# Reading a nanobody interface on TusA

A histidine stands out on one helical face of the sulfurtransferase TusA from Rhodobacterales, a polar ring among prolines, alanines and branched hydrophobic residues. This face and the neighbouring strands form the site for the nanobody (VHH) followed here. All structures and effects on binding are computed predictions, not measurements.

The target, possibly one domain of the full protein: MITKLDTKGLLCPLPVLKARKTLSKLAQGDILHVYATDPAAIVDMPHYCAESGHILLDIEEQSDGVTLYKIEKN

The starting nanobody: EVQLVESGGGLVQPGRSLTLSCAASGFTISTYTAGWYRQAPGKQRELVAAIFRSITVYADSVKGRFTISRDNAKNSIYLQMNSLRPEDTALYYCAALNPFLEYELYWGQGTQVTVSS

In silico complex, binder last:
Amino acid sequence: MITKLDTKGLLCPLPVLKARKTLSKLAQGDILHVYATDPAAIVDMPHYCAESGHILLDIEEQSDGVTLYKIEKN
Amino acid sequence: EVQLVESGGGLVQPGRSLTLSCAASGFTISTYTAGWYRQAPGKQRELVAAIFRSITVYADSVKGRFTISRDNAKNSIYLQMNSLRPEDTALYYCAALNPFLEYELYWGQGTQVTVSS
């Protein structure tokens, strides 16, 4: 149900591209947890979710500059 | 009722500084991703800087020169632009995005920044 994807250390456009590839393999309603350190993702992930129709459920700041994006496959 | 009003643009010489302001009304800007975009004639609008909670992001072309900040008491964001270059010439837009509620995105009218000798 929940899949984790590590994109720490990767820069635009890689976190979104990897999230897209992983989401393509998931079933509707599945949850993807994307871990990213690229600050650009706070703009890129919502934009991608809006374009693709997936649902951005949450953005959660963690330690060491890591941000967690929780996405529901739609 | 939702409004974003930019101010602070103008004509300046290269190497000088400007501060842009954006006042929000009709919503609480601190709960949104807020930022600055710019568009030069004949070019696409590009992200300059954004702030969400404690996270800030900058375009590579402005890193080290521009600083975004937010003042929650004034419901406003700012862009401090130092060491301005002619390529920074553009119409600068304030924008606010609620990424969770079906992607609400609001834009200001824009304020012109012109960097020329």

Residues are numbered sequentially along each chain, not by an antibody scheme. Each mutant is made from, and compared with, the best design so far, called the current lead.

## 1. F100P

Given F100P in CDR3, binding is expected to improve. The binder's Phe100 lies against target Leu56 through Ile59, whereas proline makes no lasting contact. The nanobody shifts, losing some contacts but gaining hydrogen bonds from its Thr33 to the target's Ile42 backbone and from its Tyr37 to target His47. Proline restricts the backbone and may shape the loop to suit this placement. The mutant becomes the current lead.

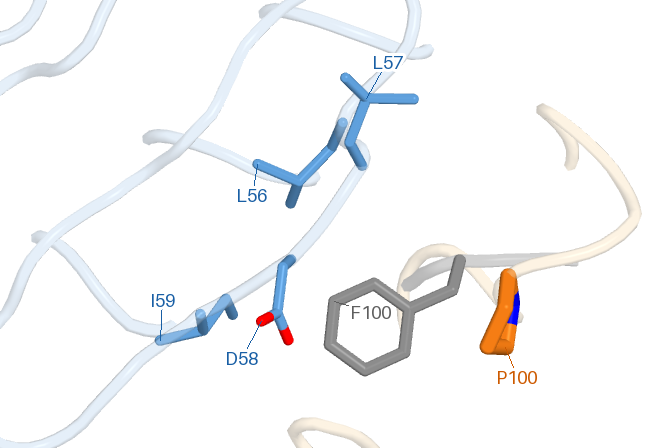
F100P beside target Leu56 through Ile59, with the old side chain gray, the new one orange and target residues blue. Dashes in these pictures mark polar contacts in a single prediction; only those that persist from model to model count as bonds in the text.

## 2. N98L

All told, the N98L mutant is predicted to bind far more weakly. Asn98 in CDR3 rests against target Pro46 and Leu56, and with leucine the nanobody cannot be placed reliably. Hydrophobic neighbours evidently do not guarantee that a hydrophobic replacement fits.

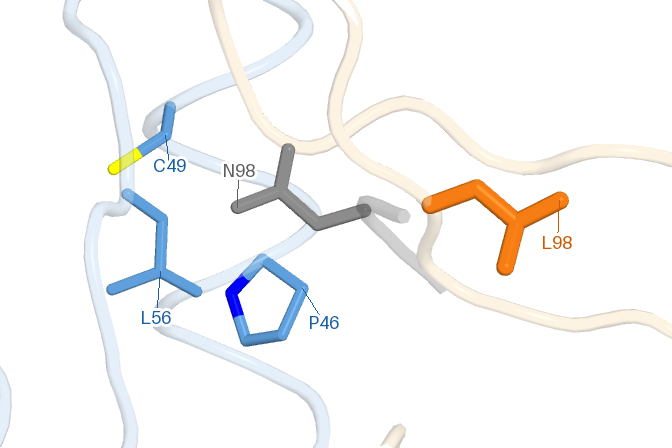
N98L overlaid on the earlier pose, near target Pro46, Cys49 and Leu56.

## 3. S54A

With S54A, the modelled interaction is essentially undisturbed. Ser54 in CDR2 hydrogen-bonds to target Glu61, which alanine, lacking a hydroxyl, only grazes. The binder's Ile55 also loses contact with that glutamate. The bond appears dispensable, but the current lead keeps serine.

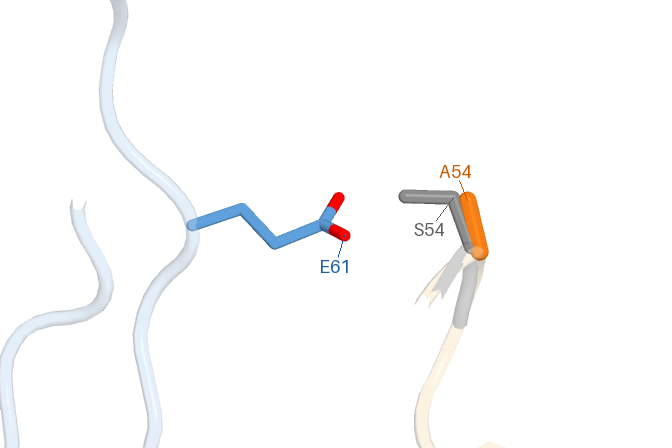
S54A beside target Glu61.

## 4. F52L

Given F52L, much weaker binding is expected. Phe52 in CDR2 bridges target Ile42 on the helix and Ile59 on a strand. Leucine touches the same residues, so the contacts alone do not explain the loss. A broad aromatic ring may fill this space better.

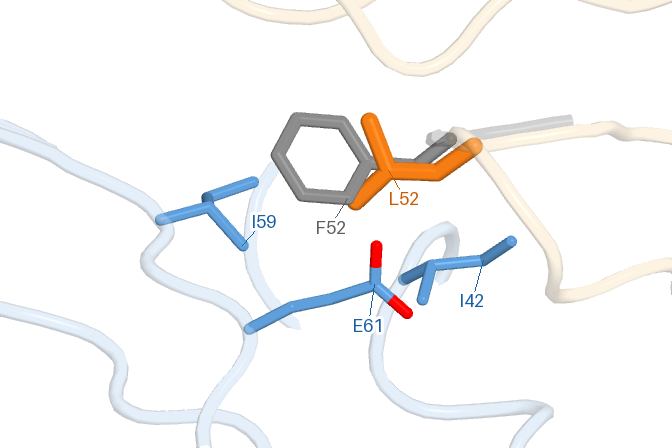
F52L with target Ile42, Ile59 and Glu61.

## 5. T33N

The T33N mutant is predicted to bind far more weakly. Thr33 in CDR1 sits against target Ile42 and hydrogen-bonds to its backbone, while asparagine yields no dependable pose. Asparagine can form hydrogen bonds too, so threonine's compact, branched shape probably matters.

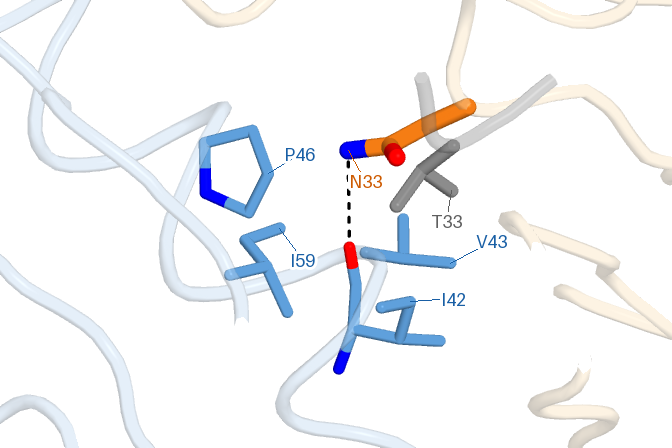
T33N among target Ile42, Val43, Pro46 and Ile59.

## 6. L105S

After L105S, the computed interaction is about as strong as before. Leu105 in CDR3 covers target His47 and Ala50, contacts that serine gives up. Other changes may compensate, including a new backbone hydrogen bond between binder Leu101 and target Leu56. The substitution is not kept.

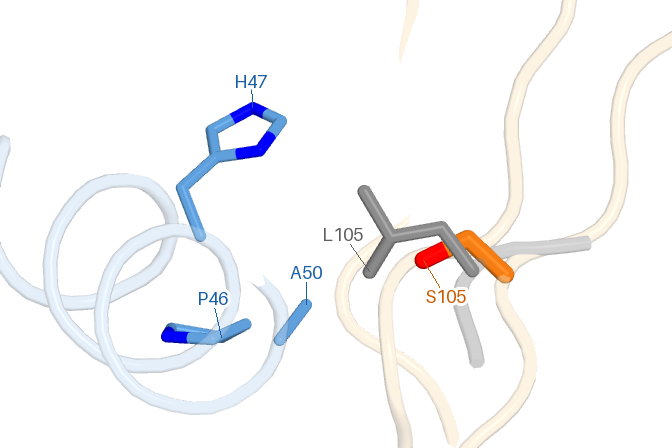
L105S near target Pro46, His47 and Ala50.

## 7. N98F

Given N98F, predicted binding is greatly diminished. Where the binder's Asn98 fits against target Pro46 and Leu56, phenylalanine leaves no convincing arrangement of the complex. Like leucine, it is larger and nonpolar, and either property could be responsible.

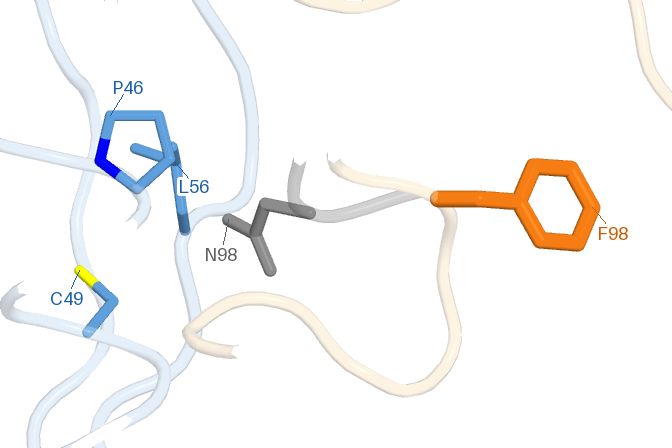
N98F overlaid on the earlier pose, with target Pro46, Cys49 and Leu56.

## 8. Y103V

Overall, the Y103V mutant is expected to bind about as well as the current lead, which stays unchanged. Tyr103 in CDR3 leans on target Ile55, while valine only brushes target Cys49, Ala50 and His54. The aromatic contact therefore seems inessential.

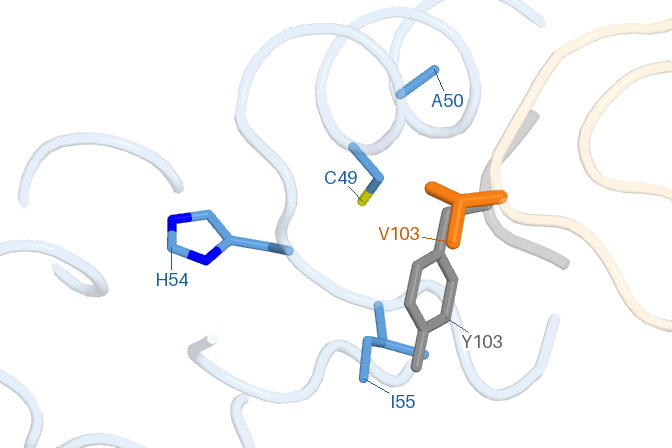
Y103V near target Cys49, Ala50, His54 and Ile55.

## 9. T33I

Due to T33I, the modelled interaction is undermined. Isoleucine keeps threonine's branching and still meets target Ile42, but has no hydroxyl to bond with its backbone. The binder's Tyr37 also loses its hold on target His47, although binder Arg53 regains a bond to the target's Ile59 backbone. Together with T33N, this suggests that both shape and hydroxyl count.

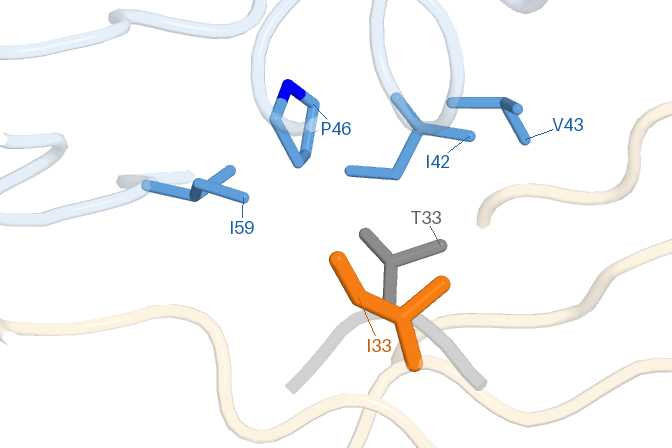
T33I among target Ile42, Val43, Pro46 and Ile59.

## 10. Y103W

Given Y103W, binding is expected to diminish. The binder's Tyr103 contacts target Ile55, whereas tryptophan merely skims target Ala50. Valine gives up the same contact without penalty, so that loss alone cannot explain the result.

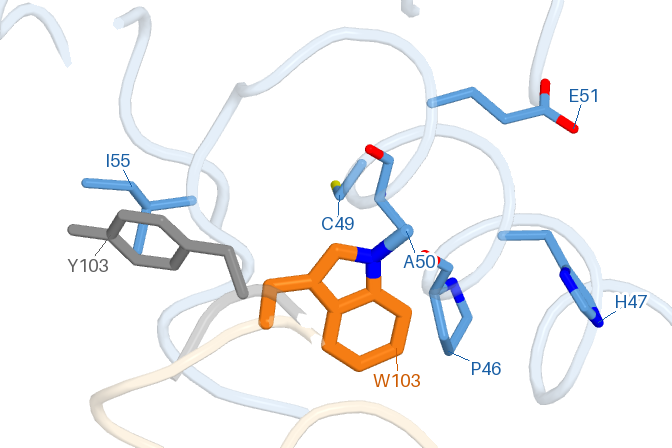
Y103W with nearby target residues, including His47, Ala50 and Ile55.

## 11. I29L

All told, the I29L mutant is predicted to bind more strongly. Neither side chain at this CDR1 position keeps contact with the target, and binder Asn98 loses its packing against target Pro46. The contacts do not explain the gain, which might arise indirectly through loop shape. I29L joins F100P in the current lead.

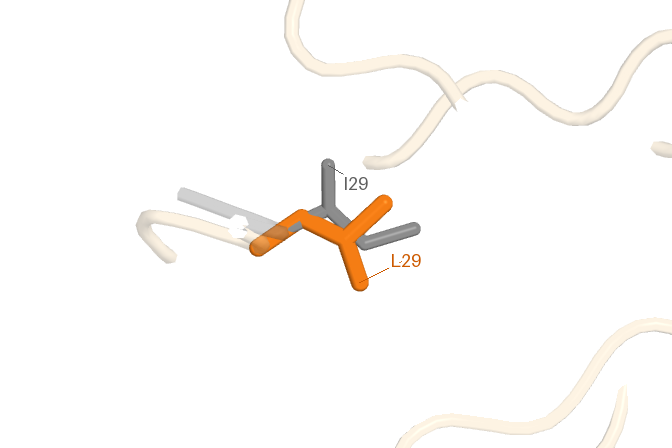
I29L, with no target residue close enough to draw.

## 12. N98L

Due to N98L, now made in the updated lead, the predicted interaction is again severely undermined. Here the binder's Asn98 touches target Leu56 and hydrogen-bonds to its backbone. Leucine's side chain cannot make that bond, and no reliable pose emerges.

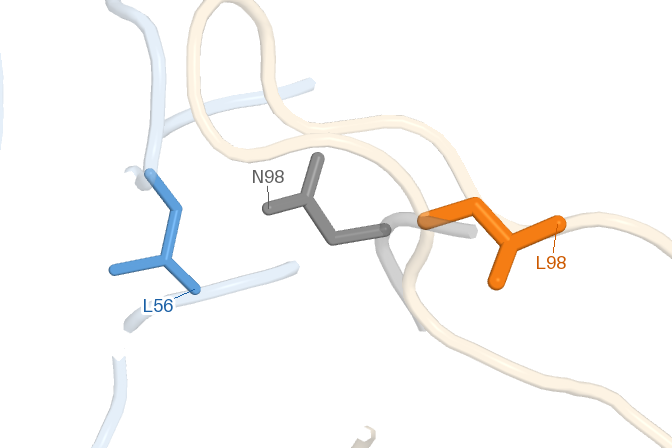
N98L overlaid on the earlier pose, beside target Leu56.

## 13. F52V

Given F52V, expected binding falls sharply. The binder's Phe52 spans target Ile42 and Ile59, but with valine the nanobody's placement becomes uncertain. As with leucine, a smaller aliphatic side chain seems unable to replace the ring.

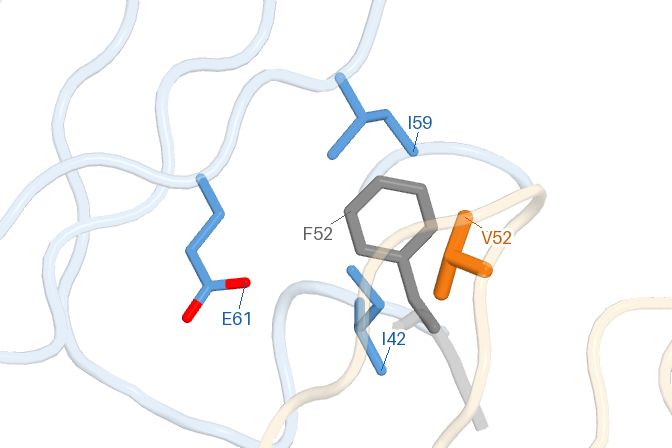
F52V with target Ile42, Ile59 and Glu61.

## 14. L97D

The L97D mutant is computed to bind far more weakly. Leu97 in CDR3 nestles against target Val43 and Pro46, and aspartate gives no trustworthy pose. A likely reason is the cost of stripping water from a charged group to place it against nonpolar residues.

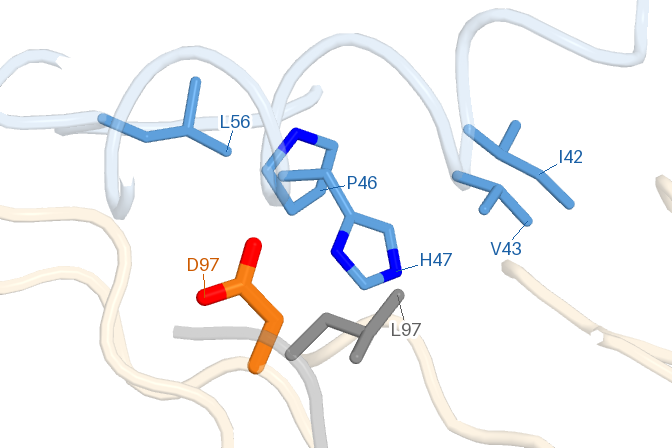
L97D overlaid on the earlier pose, near target residues including Val43 and Pro46.

## 15. Y103F

Due to Y103F, the modelled interaction is greatly weakened. The nanobody shifts, and its residue 103 trades contact with target Ile55 for a glancing approach to target Arg20. Only a hydroxyl is removed, yet valine also lacks it and is tolerated, so the cause remains unclear.

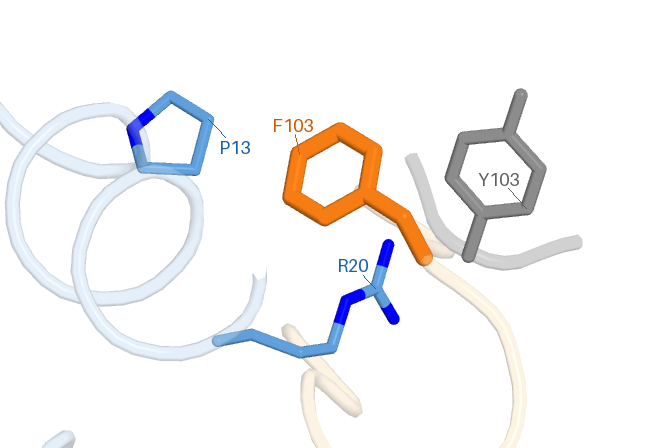
Y103F with the old binder overlaid on the new pose, near target Pro13 and Arg20.

## 16. A50M

Given A50M, far weaker binding is predicted. The binder's Ala50 in CDR2 just reaches target Ile42 and Val43, and methionine leaves the complex without a well-defined pose. Light contact need not mean spare room, and the longer side chain may crowd the interface.

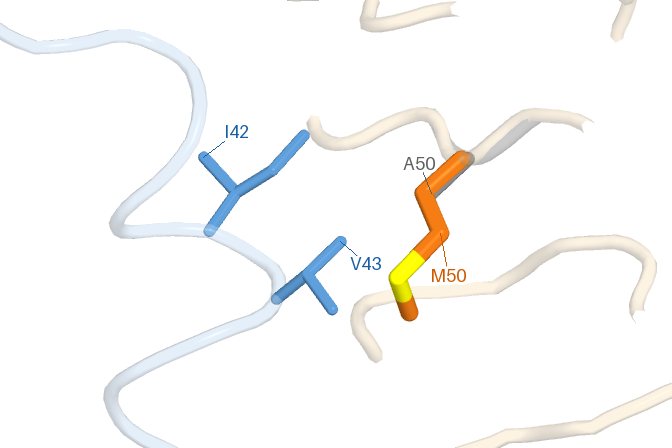
A50M overlaid on the earlier pose, beside target Ile42 and Val43.

## 17. L105I

On balance, the L105I mutant is expected to bind more strongly. Isoleucine meets target His47 and Ala50 just as leucine does, but branches nearer the backbone and may fit the helix better. Binder Asn98 regains contact with target Pro46 and loses its hydrogen bond to target Leu56. L105I is carried into the current lead.

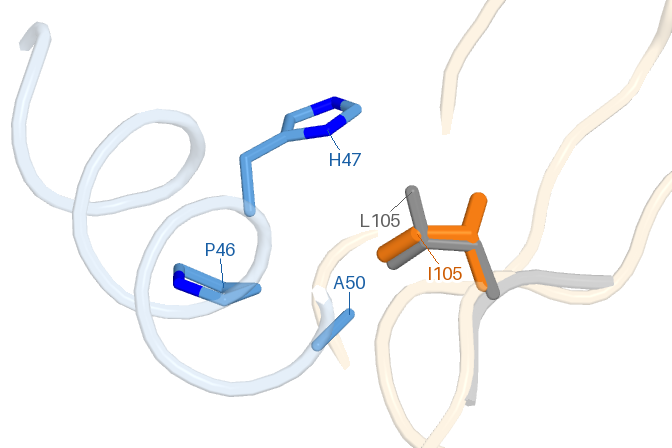
L105I near target Pro46, His47 and Ala50.

## 18. Y103W

With Y103W in this background, the computed interaction is largely undisturbed, and tyrosine stays. Tryptophan now rests on target Ile55, as tyrosine does. The contrast with mutant 10 shows that a substitution's effect can depend on the surrounding sequence.

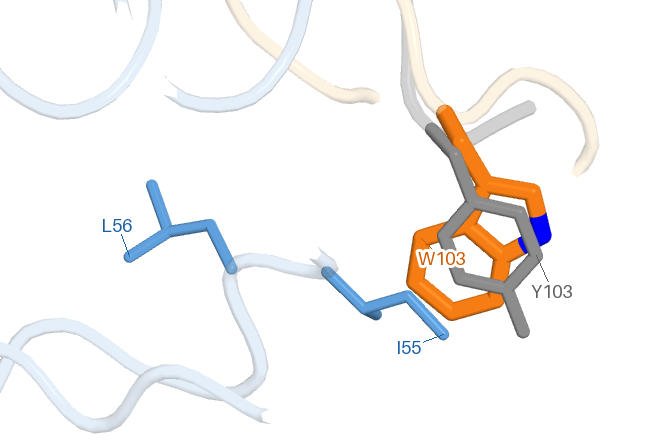
Y103W beside target Ile55 and Leu56.

## The resulting design

The best design combines I29L, F100P and L105I: EVQLVESGGGLVQPGRSLTLSCAASGFTLSTYTAGWYRQAPGKQRELVAAIFRSITVYADSVKGRFTISRDNAKNSIYLQMNSLRPEDTALYYCAALNPPLEYEIYWGQGTQVTVSS

It is predicted to bind far better than the starting nanobody, although confidence in its modelled interface is only moderate.

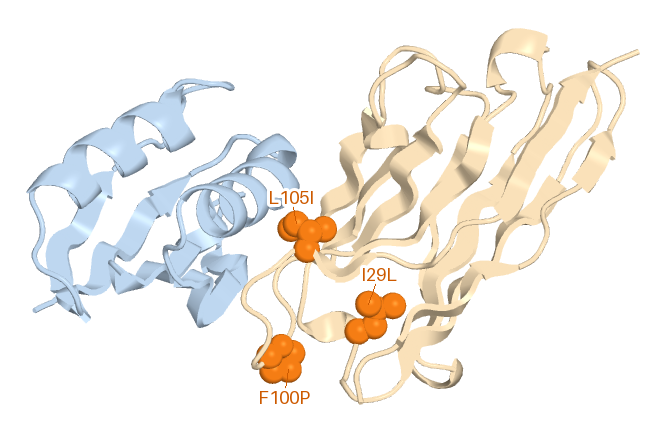
The whole final complex, with TusA pale blue, the nanobody pale orange and the I29L, F100P and L105I side chains as orange spheres.

## What TusA wants from a binder

The predictions favor closely fitted hydrophobic side chains supported by well-placed polar ones. On the binder, that means aromatic Phe52 across target Ile42 and Ile59, nonpolar Leu97 against target Val43 and Pro46, and Ile105 against target His47 and Ala50. They also favor the binder's small polar Thr33 at the target's Ile42 backbone and its Asn98 beside target Pro46 and Leu56. Binder Tyr37, Leu47, Ile55 and Val57 add contacts, but their preferences are untested.

The binder's Leu29 and Pro100 are favored without lasting target contact, perhaps because they shape the loops. Its position 54 tolerates alanine, while position 103 follows no simple rule.

The binder changes that the predictions argue against are shrinking Phe52, putting a negative charge at 97, placing a long side chain at 50, exchanging Thr33 for asparagine or isoleucine, replacing Tyr103 with phenylalanine, and swapping Asn98 for a larger hydrophobic residue.